# Side-chain recognition between a minibinder and FlgB

The target was the flagellar basal body rod protein FlgB from Bacillota.

Target sequence: MISNNMYNGINILGKSLDASLMRHNVISENIANEDTPGYKRKDVKFEGLLQEALLSNNKLSDIDTNALTPQVVVDKANLSYRLDGNNVNIDTEMTELTKNQIKFNVLVDQVSNNFSRIKTVLSR

Starting binder sequence: SDLEELGAEVILLYDAFFLDLAFGGEEVVYDEEQVASFVRINLYDIIDDDPEFEDVDEEEVEALIEELARQYVEERQ

Backbone model:
């Protein structure tokens, strides 16, 4: 009953969870380096890749999930707010951490719901 | 019905991707035609591979797709 389409959809959600976990670690690192002179904050690039894949291919089985690999990037475009060259804004990082935690919980719930519904259909 | 439950699974996947995009700050547009297109393509991809749905009525499938897309957009207004 589980088609390549459903397997690929679940795999993409797994990539989204991976990106969220990676982002948690990256934000934690940014916060830990609030006082490090010259430190440039890191971010995770994923959602733009997902959007492009979905706009280019509406068929989930056609999406190359290997191309949807979350990427850590250094945010050099964010202007320094500080004399020491550090571009970390602690209030922003804490806000992003909270948003990421909420996103993670929502994604976990969605994965759980998908597995539960698949089992219900198969058991009939 | 099994078809309705399968359609619900497809719409839940769409919703998860939509939420992911919204949290990422990407521009997101609620469009009934876009939702219907996603559901149609992916529901038929599943149905075409499943012998249980070999004799499914295409008129029933299309009606389900349109209803799911309409409900999805209305619920998020």
């Amino acid at each position: 009953m589980i088609s390549n389409n459903m397997y690929n959809g679940i795999n993409i959600l797994g990539k989204s969870l991976d990106a969220s976990l990676m982002r948690h670690n990256v934000i934690s690192e940014n916060i830990a380096n609030e006082d490090t002179p010259g430190y440039k904050r890191k971010d995770v690039k994923f959602e733009g890749l997902l959007q492009e894949a979905l706009l280019s291919n509406n068929k989930l089985s056609d999406i190359d999930t290997n191309a949807l690999t979350p990427q850590v990037v250094v945010d050099k475009a964010n202007l320094s707010y500080r004399l020491d060259g550090n571009n970390v804004n602690i209030d922003t990082e804490m806000t992003e951490l909270t948003k990421n935690q909420i996103k993670f919980n929502v994604l976990v719930d969605q994965v759980s719901n998908n597995f539960s519904r698949i089992k219900t259909v198969l058991s009939r | 019905s099994d078809l309705e439950e399968l359609g619900a699974e497809v719409i839940l996947l769409y919703d998860a991707f939509f939420l992911d995009l919204a949290f990422g700050g990407e521009e997101v547009v609620y469009d009934e035609e876009q939702v219907a297109s996603f559901v149609r393509i992916n529901l038929y991809d599943i149905i075409d591979d499943d012998p249980e749905f070999e004799d499914v009525d295409e008129e029933e499938v299309e009606a389900l797709i349109e209803e799911l897309a309409r409900q999805y957009v209305e619920e998020r207004q």

All structures and changes in binding described here were computed predictions, and none was measured in the laboratory.

## The middle of binder helix 1

The first step made the edits E9→T/L13→V in the starting binder, which could not be placed reliably on FlgB, so the old residues had no assignable contacts. Against the start, the predicted result was about equivalent. T9 lay against target M6, and V13 against target G9 and L60, but these contacts brought no clear advantage. The start remained the running best.

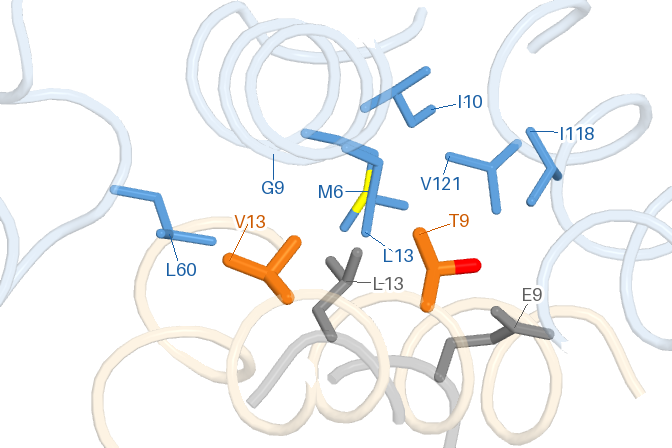
Binder edits E9→T/L13→V near target M6, G9 and L60, with old side chains in gray, new ones in orange and target residues in blue. Here and below, any dashes link polar atoms that lie close in one sampled model; some don't hold up in repeat predictions, and the text doesn't count them.

Step 2 applied L13→I/D20→I to the same starting binder. The pair greatly improved predicted binding and became the running best. I20 settled against target S16, L50 and L107, while I13 only grazed target G9, L60 and N114. Burying a carboxylate beside two leucines is costly, so replacing D20 with a hydrocarbon side chain plausibly mattered more, although neither edit was tried alone.

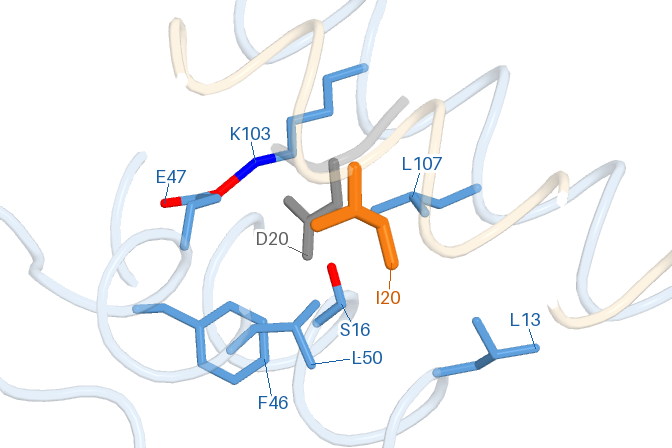
Binder edit D20→I among target S16, F46, L50 and L107.

Step 3, D15→R/I20→H, replaced an aspartate that hydrogen-bonded to target Q110 and the isoleucine beside target S16, L50 and L107. Set against the running best, the variant was predicted to bind far more weakly. It had no dependable placement on the target. Histidine may have been too polar for the leucine patch, and the charge reversal at binder position 15 may also have contributed.

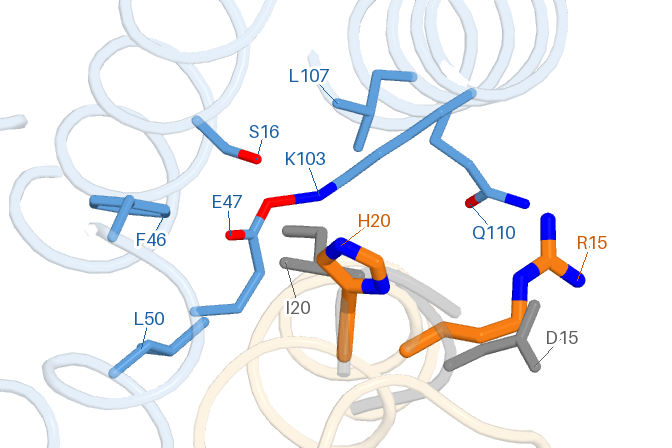
Binder edits D15→R/I20→H laid onto the earlier design's pose, with target S16, L50, L107 and Q110.

## Binder helix 2 and its neighbours

In step 4, I20→H/N42→Y combined the same histidine with an edit in helix 2. Binder N42 had rested on target L60 and hydrogen-bonded to target N5 and the backbone of N58 and L60. The prediction placed the variant far below the running best, with its position on FlgB uncertain. Tyrosine probably could not reproduce the bonds of a compact amide, but the shared I20→H edit could also explain both this loss and the previous one.

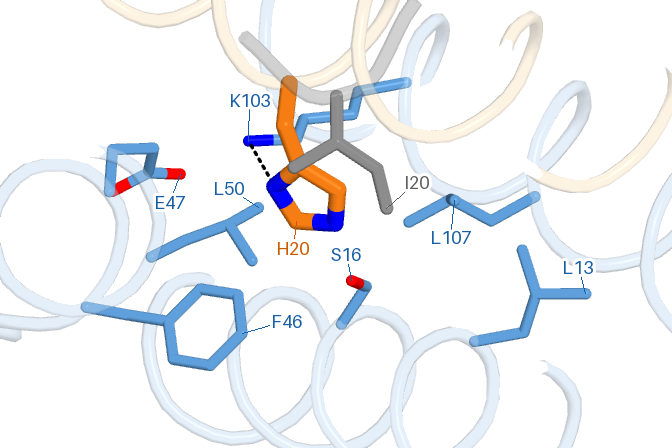
Binder edit I20→H with target S16, L50 and L107.

Step 5 introduced L6→W/I41→Q. Binder L6 had only brushed target M6, whereas I41 had leaned on the target loop at N58 and K59. Relative to the running best, the computed verdict was far worse, and no reliable complex emerged. The large indole may have crowded its surroundings, or glutamine may have been a poor substitute for a branched, nonpolar surface against the loop.

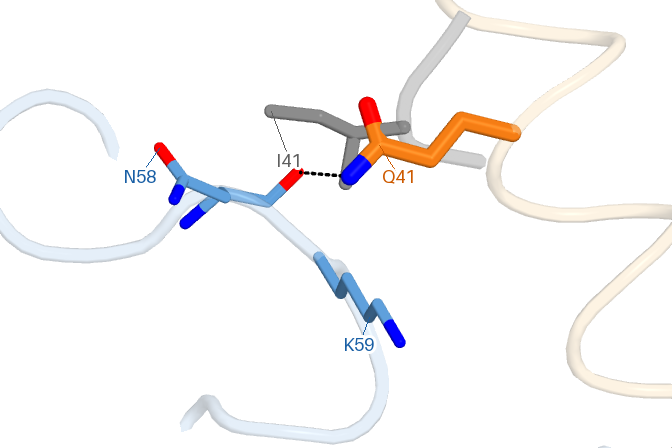
Binder edit I41→Q beside target N58 and K59.

Step 6, N42→F/I46→L, removed the amide that bonded to target N5, N58 and L60 and reshaped the side chain lying on target N5 and M6. These edits severely impaired predicted binding and left the binder without a trustworthy placement. A phenylalanine side chain cannot make asparagine's hydrogen bonds, and both aromatic replacements were consistent with a need for a small polar group at position 42. Each, however, came with a second edit.

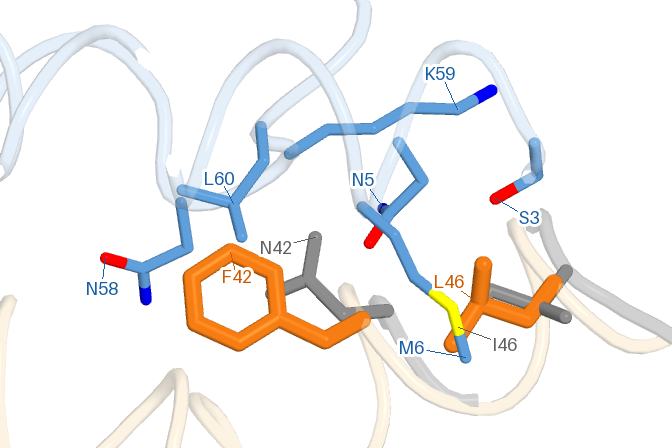
Binder edits N42→F/I46→L laid onto the earlier design's pose, with target N5, M6, N58 and L60.

## The loop after helix 2 and the length of helix 1

Step 7 made the single edit E52→V at a binder loop residue with no persistent target contact. Compared with the running best, the variant was expected to bind far more weakly, and its position on FlgB could not be settled. The contacts did not explain this result.

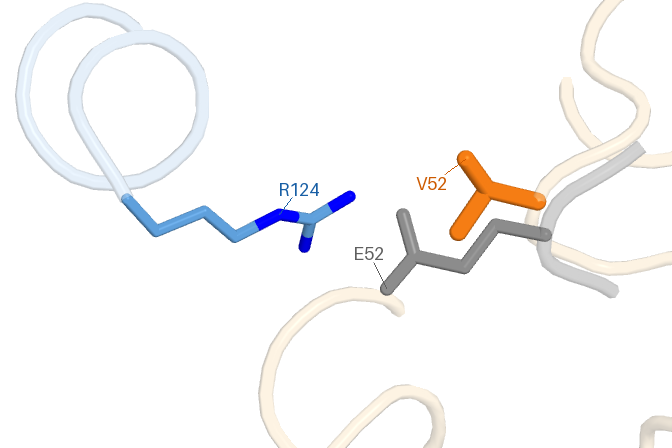
Binder edit E52→V laid onto the earlier design's pose, with target R124.

In step 8, L12→P/D50→A changed a helix 1 leucine that lay against target R117 and a loop aspartate with no regular partner on the target. Modelling ranked the variant far below the running best. The binder adopted a different pose, with P12 against target G9 and A50 still unengaged. Proline lacks the backbone NH that a helix needs, so distortion of helix 1 was a likely cause.

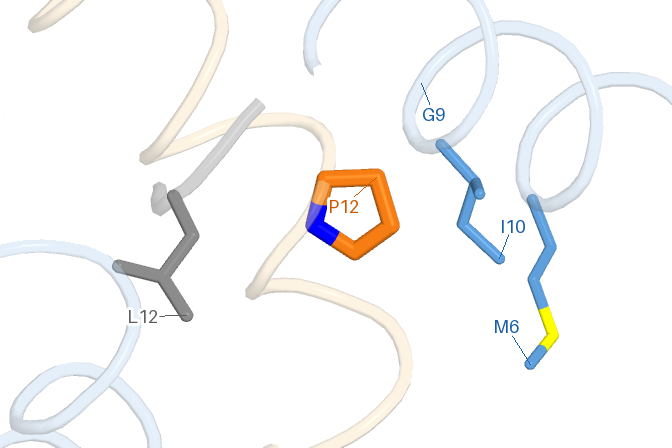
Binder edit L12→P near target M6, G9 and I10, with the old binder laid onto the new pose.

Step 9, D2→E/I20→V, lengthened an acid that formed a salt bridge with target R124 and shortened the side chain touching target S16, L50 and L107. With the running best as reference, the predicted outcome was worse. E2 held no lasting contact, and V20 kept both leucines but no longer reached S16. Both edits preserved chemical character, which suggested that side-chain length mattered at one or both sites.

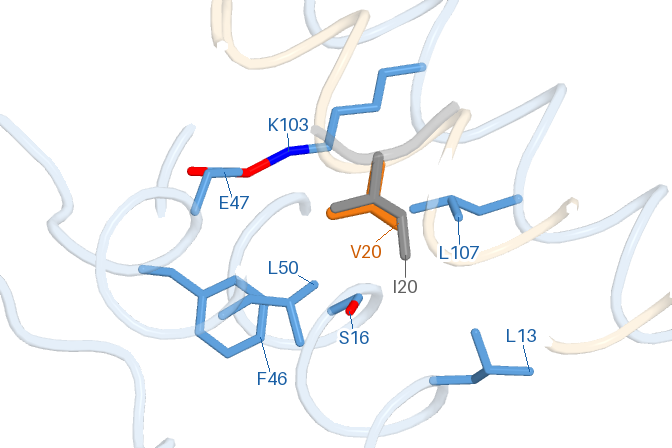
Binder edit I20→V with target S16, L50 and L107.

Step 10 tested E9→F alone, where the glutamate had lain against target R117 and I118. The edit improved predicted binding and was carried forward in the running best. F9 nestled among target M6, I10 and V121, a nonpolar cluster that probably suited an aromatic ring better than a charge. The threonine of step 1, in a different background, had reached only M6. Elsewhere, binder A8 gained contact with target R117, and binder L12 with Q110 and N114, while binder A16 and F17 parted from target Q110 and L13, respectively.

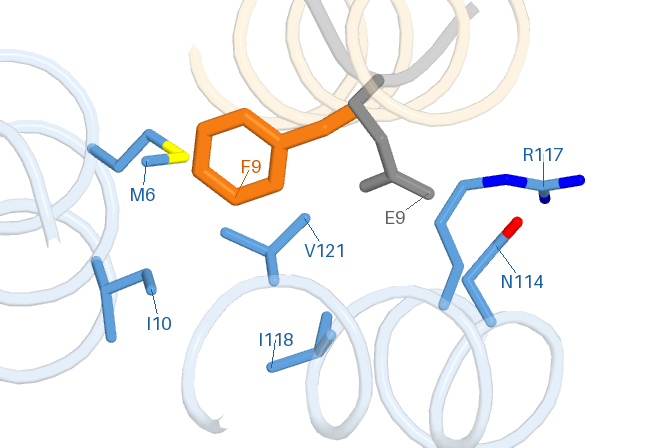
Binder edit E9→F among target M6, I10, R117, I118 and V121.

## Around target Q110, R117 and R124

Step 11, D15→E, extended the binder acid that touched and hydrogen-bonded to target Q110. The variant and the running best were predicted to bind about equally. E15 preserved both interactions, and binder L6 picked up target V121. The site apparently had room for an extra methylene but gained little from it, and the edit was not kept.

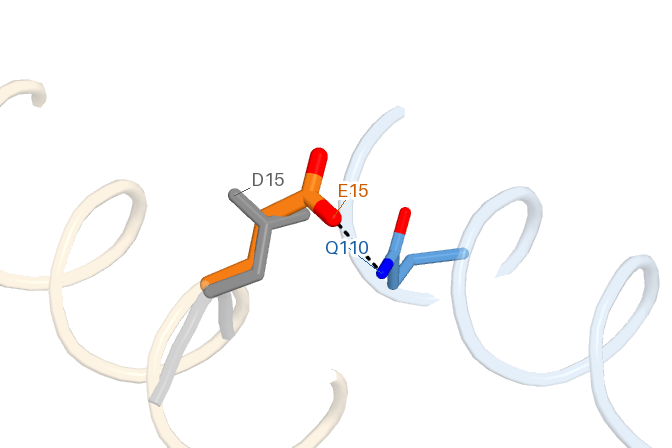
Binder edit D15→E beside target Q110.

Step 12 brought in A8→L/I46→N. Binder A8 had sat against target R117, and I46 against target N5 and M6. The calculation put this variant far below the running best and gave it no credible bound arrangement. Asparagine may have deprived M6 of a nonpolar partner, or leucine may have crowded R117, but the paired edits left the cause open.

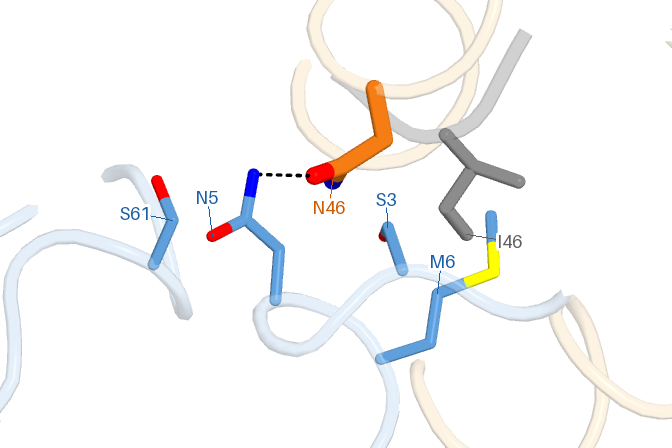
Binder edit I46→N with target S3, N5, M6 and S61.

In step 13, D15→F/I20→D replaced the hydrogen-bonding partner of target Q110 and restored the starting aspartate beside target S16, L50 and L107. The modelled result against the running best was far worse. Neither new residue kept a stable contact, the pose shifted, and binder E26 and D45 no longer rested on target Q51 and N5, respectively. This again fitted a preference for a nonpolar residue at position 20, though the lost bond to Q110 may have shared the blame.

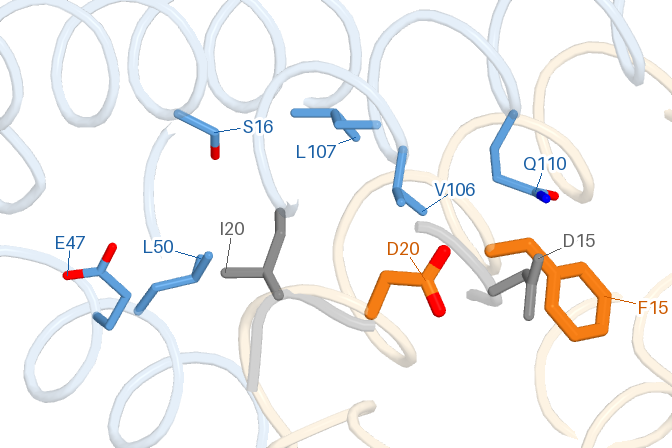
Binder edits D15→F/I20→D with target S16, L50, L107 and Q110.

Step 14 made the edit A8→D at the alanine adjoining target R117. It left predicted binding essentially unchanged and was not retained. D8 stayed against R117 and added a salt bridge to it. An ion pair may repay little more than the cost of displacing water from its charges, which could explain why the added interaction brought no clear gain.

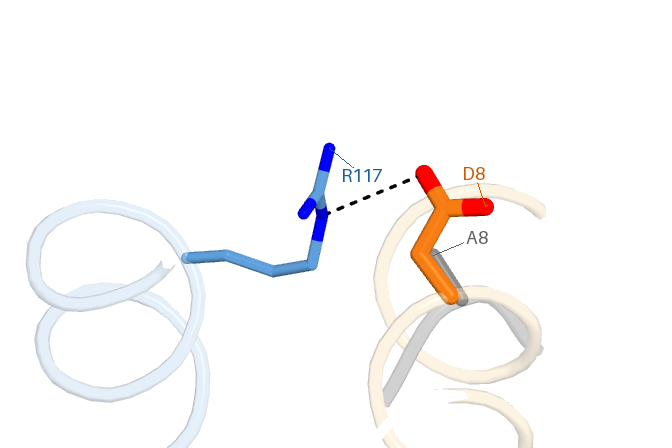
Binder edit A8→D beside target R117.

Step 15, D50→P, altered a binder loop aspartate that, in the running best of that stage, formed a salt bridge with target R124. Of the two designs, the variant was predicted to bind far more weakly, and it could not be positioned with confidence. Proline removed the charge and also restricted the loop's backbone. Since the salt bridge had been absent from the preceding running best, the backbone restriction was perhaps the greater problem.

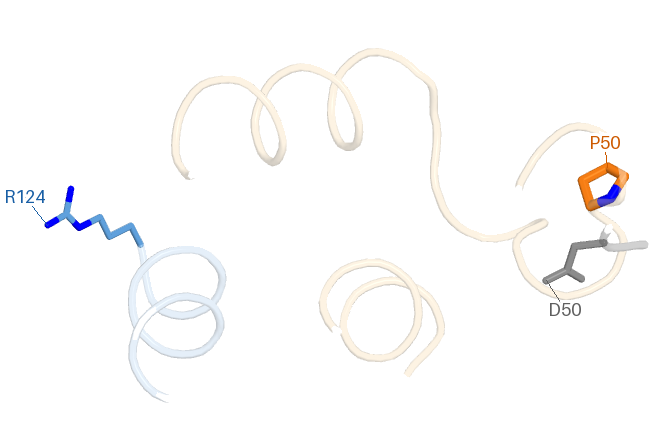
Binder edit D50→P with target R124.

## Binder helix 1 and the two loops

Step 16 introduced L12→D/E26→I. Binder L12 had contacted target Q110, N114 and I118, and E26, in the loop after helix 1, had touched target Q51. The prediction placed the pair above the running best, and both edits were carried forward. D12 formed a salt bridge with target R117, while I26 lay across target E47 and Q51.

Better charge matching was a plausible reason, since one acid arrived beside an arginine and another left the vicinity of a glutamate, but neither edit was isolated. Contacts also moved elsewhere. Binder L6 engaged target M6 and V121, and F9 exchanged target V121 for N114. Binder D15 lost its hydrogen bond to target Q110, and F38 its contact with target L60.

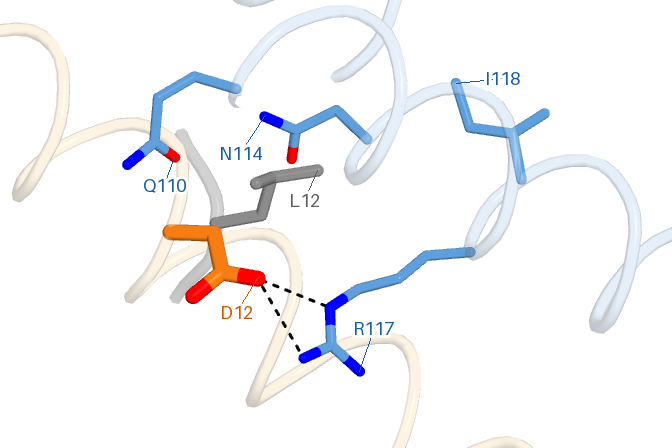
Binder edit L12→D with target Q110, N114, R117 and I118.

Step 17, F17→W, enlarged a binder ring surrounded by target I12, L13, L54 and L60. Judged against the running best, the computed outcome was far worse. W17 kept I12, L54 and L60 and reached target L50 and I63, but lost L13. Binder I13 and F38 gained contact with target L60 as Y14 lost it, and binder L21 left target E47. The bulkier indole probably fitted this hydrophobic site poorly and disturbed its neighbours, despite finding new partners.

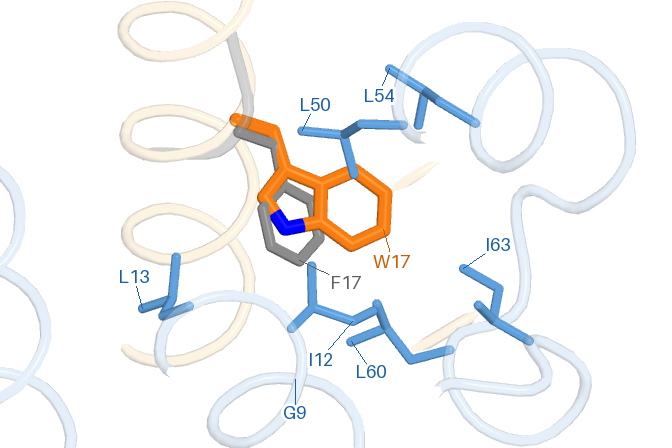
Binder edit F17→W among target I12, L13, L50, L54, L60 and I63.

Step 18 made the edit D50→Y at the loop aspartate, which by then had no consistent target contact. Modelling placed the variant about level with the running best, and the edit was not kept. Y50 rested on target S3 and hydrogen-bonded to the backbone of target M1 and S3. Binder D49 also reached S3, D15 regained its bond to target Q110, and F38 returned to target L60, while Y14 and L19 lost target L60 and V106. These changes may have cancelled out, or bonds to a possibly mobile chain end may have been worth little.

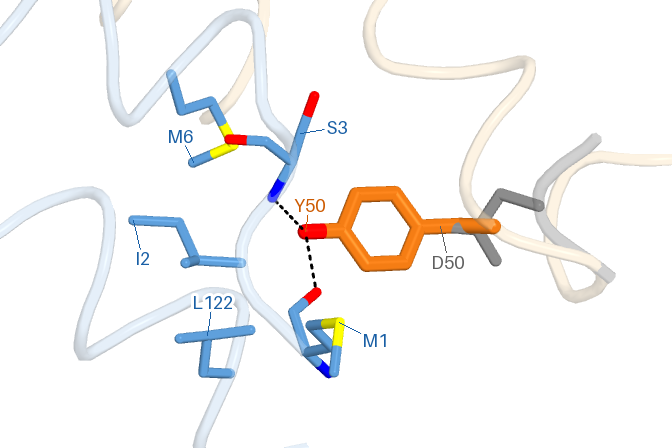
Binder edit D50→Y near target M1, I2 and S3.

## The whole interface

The best design overall came from step 16 and carried E9→F/L12→D/L13→I/D20→I/E26→I. It was predicted to bind far better than the start, with a confidently modelled interface.

Final binder sequence: SDLEELGAFVIDIYDAFFLILAFGGIEVVYDEEQVASFVRINLYDIIDDDPEFEDVDEEEVEALIEELARQYVEERQ

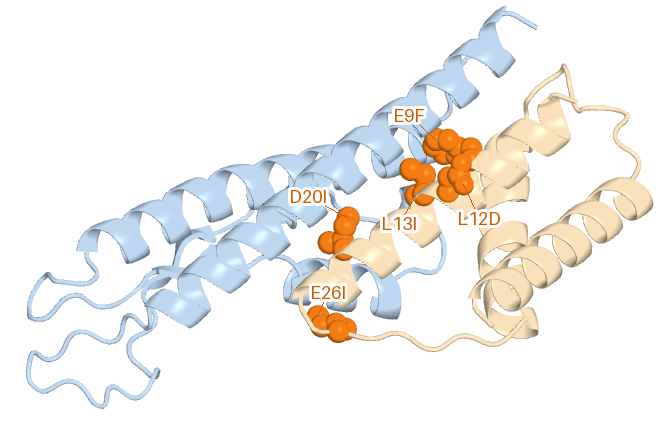
The whole final complex, with the target in pale blue, the binder in pale orange and side chains that differ from the start as orange spheres.

The predictions favored a nonpolar face on binder helix 1, with side chains sized to their sites. Phenylalanine at position 9, the only gain traced to a single edit, finally met target M6, I10, N114 and I118. Binder I13 lay against target G9, L13 and N114, and F17 fitted among target I12, L13, L54 and L60. Binder I20 occupied the patch formed by target S16, F46, L50, K103 and L107. Every variant that replaced it with histidine, valine or aspartate ranked lower, though each carried a second edit.

Around this face, the favored design set the binder acids E5 and D12 against target R117, and the uncharged I26 beside target E47 and Q51. On helix 2, the short polar side chains N42 and D45 hydrogen-bonded to target N5 and the stretch from N58 to S61, flanked by the nonpolar I41 and I46.

The predictions argued against tryptophan at binder position 17, proline at 50 and valine at 52. Less directly, through paired edits, they also disfavored proline within helix 1, polar residues at 20, 41 or 46, and aromatic rings at 42. An extra salt bridge from position 8 or hydrogen bonds from position 50 brought no clear predicted benefit.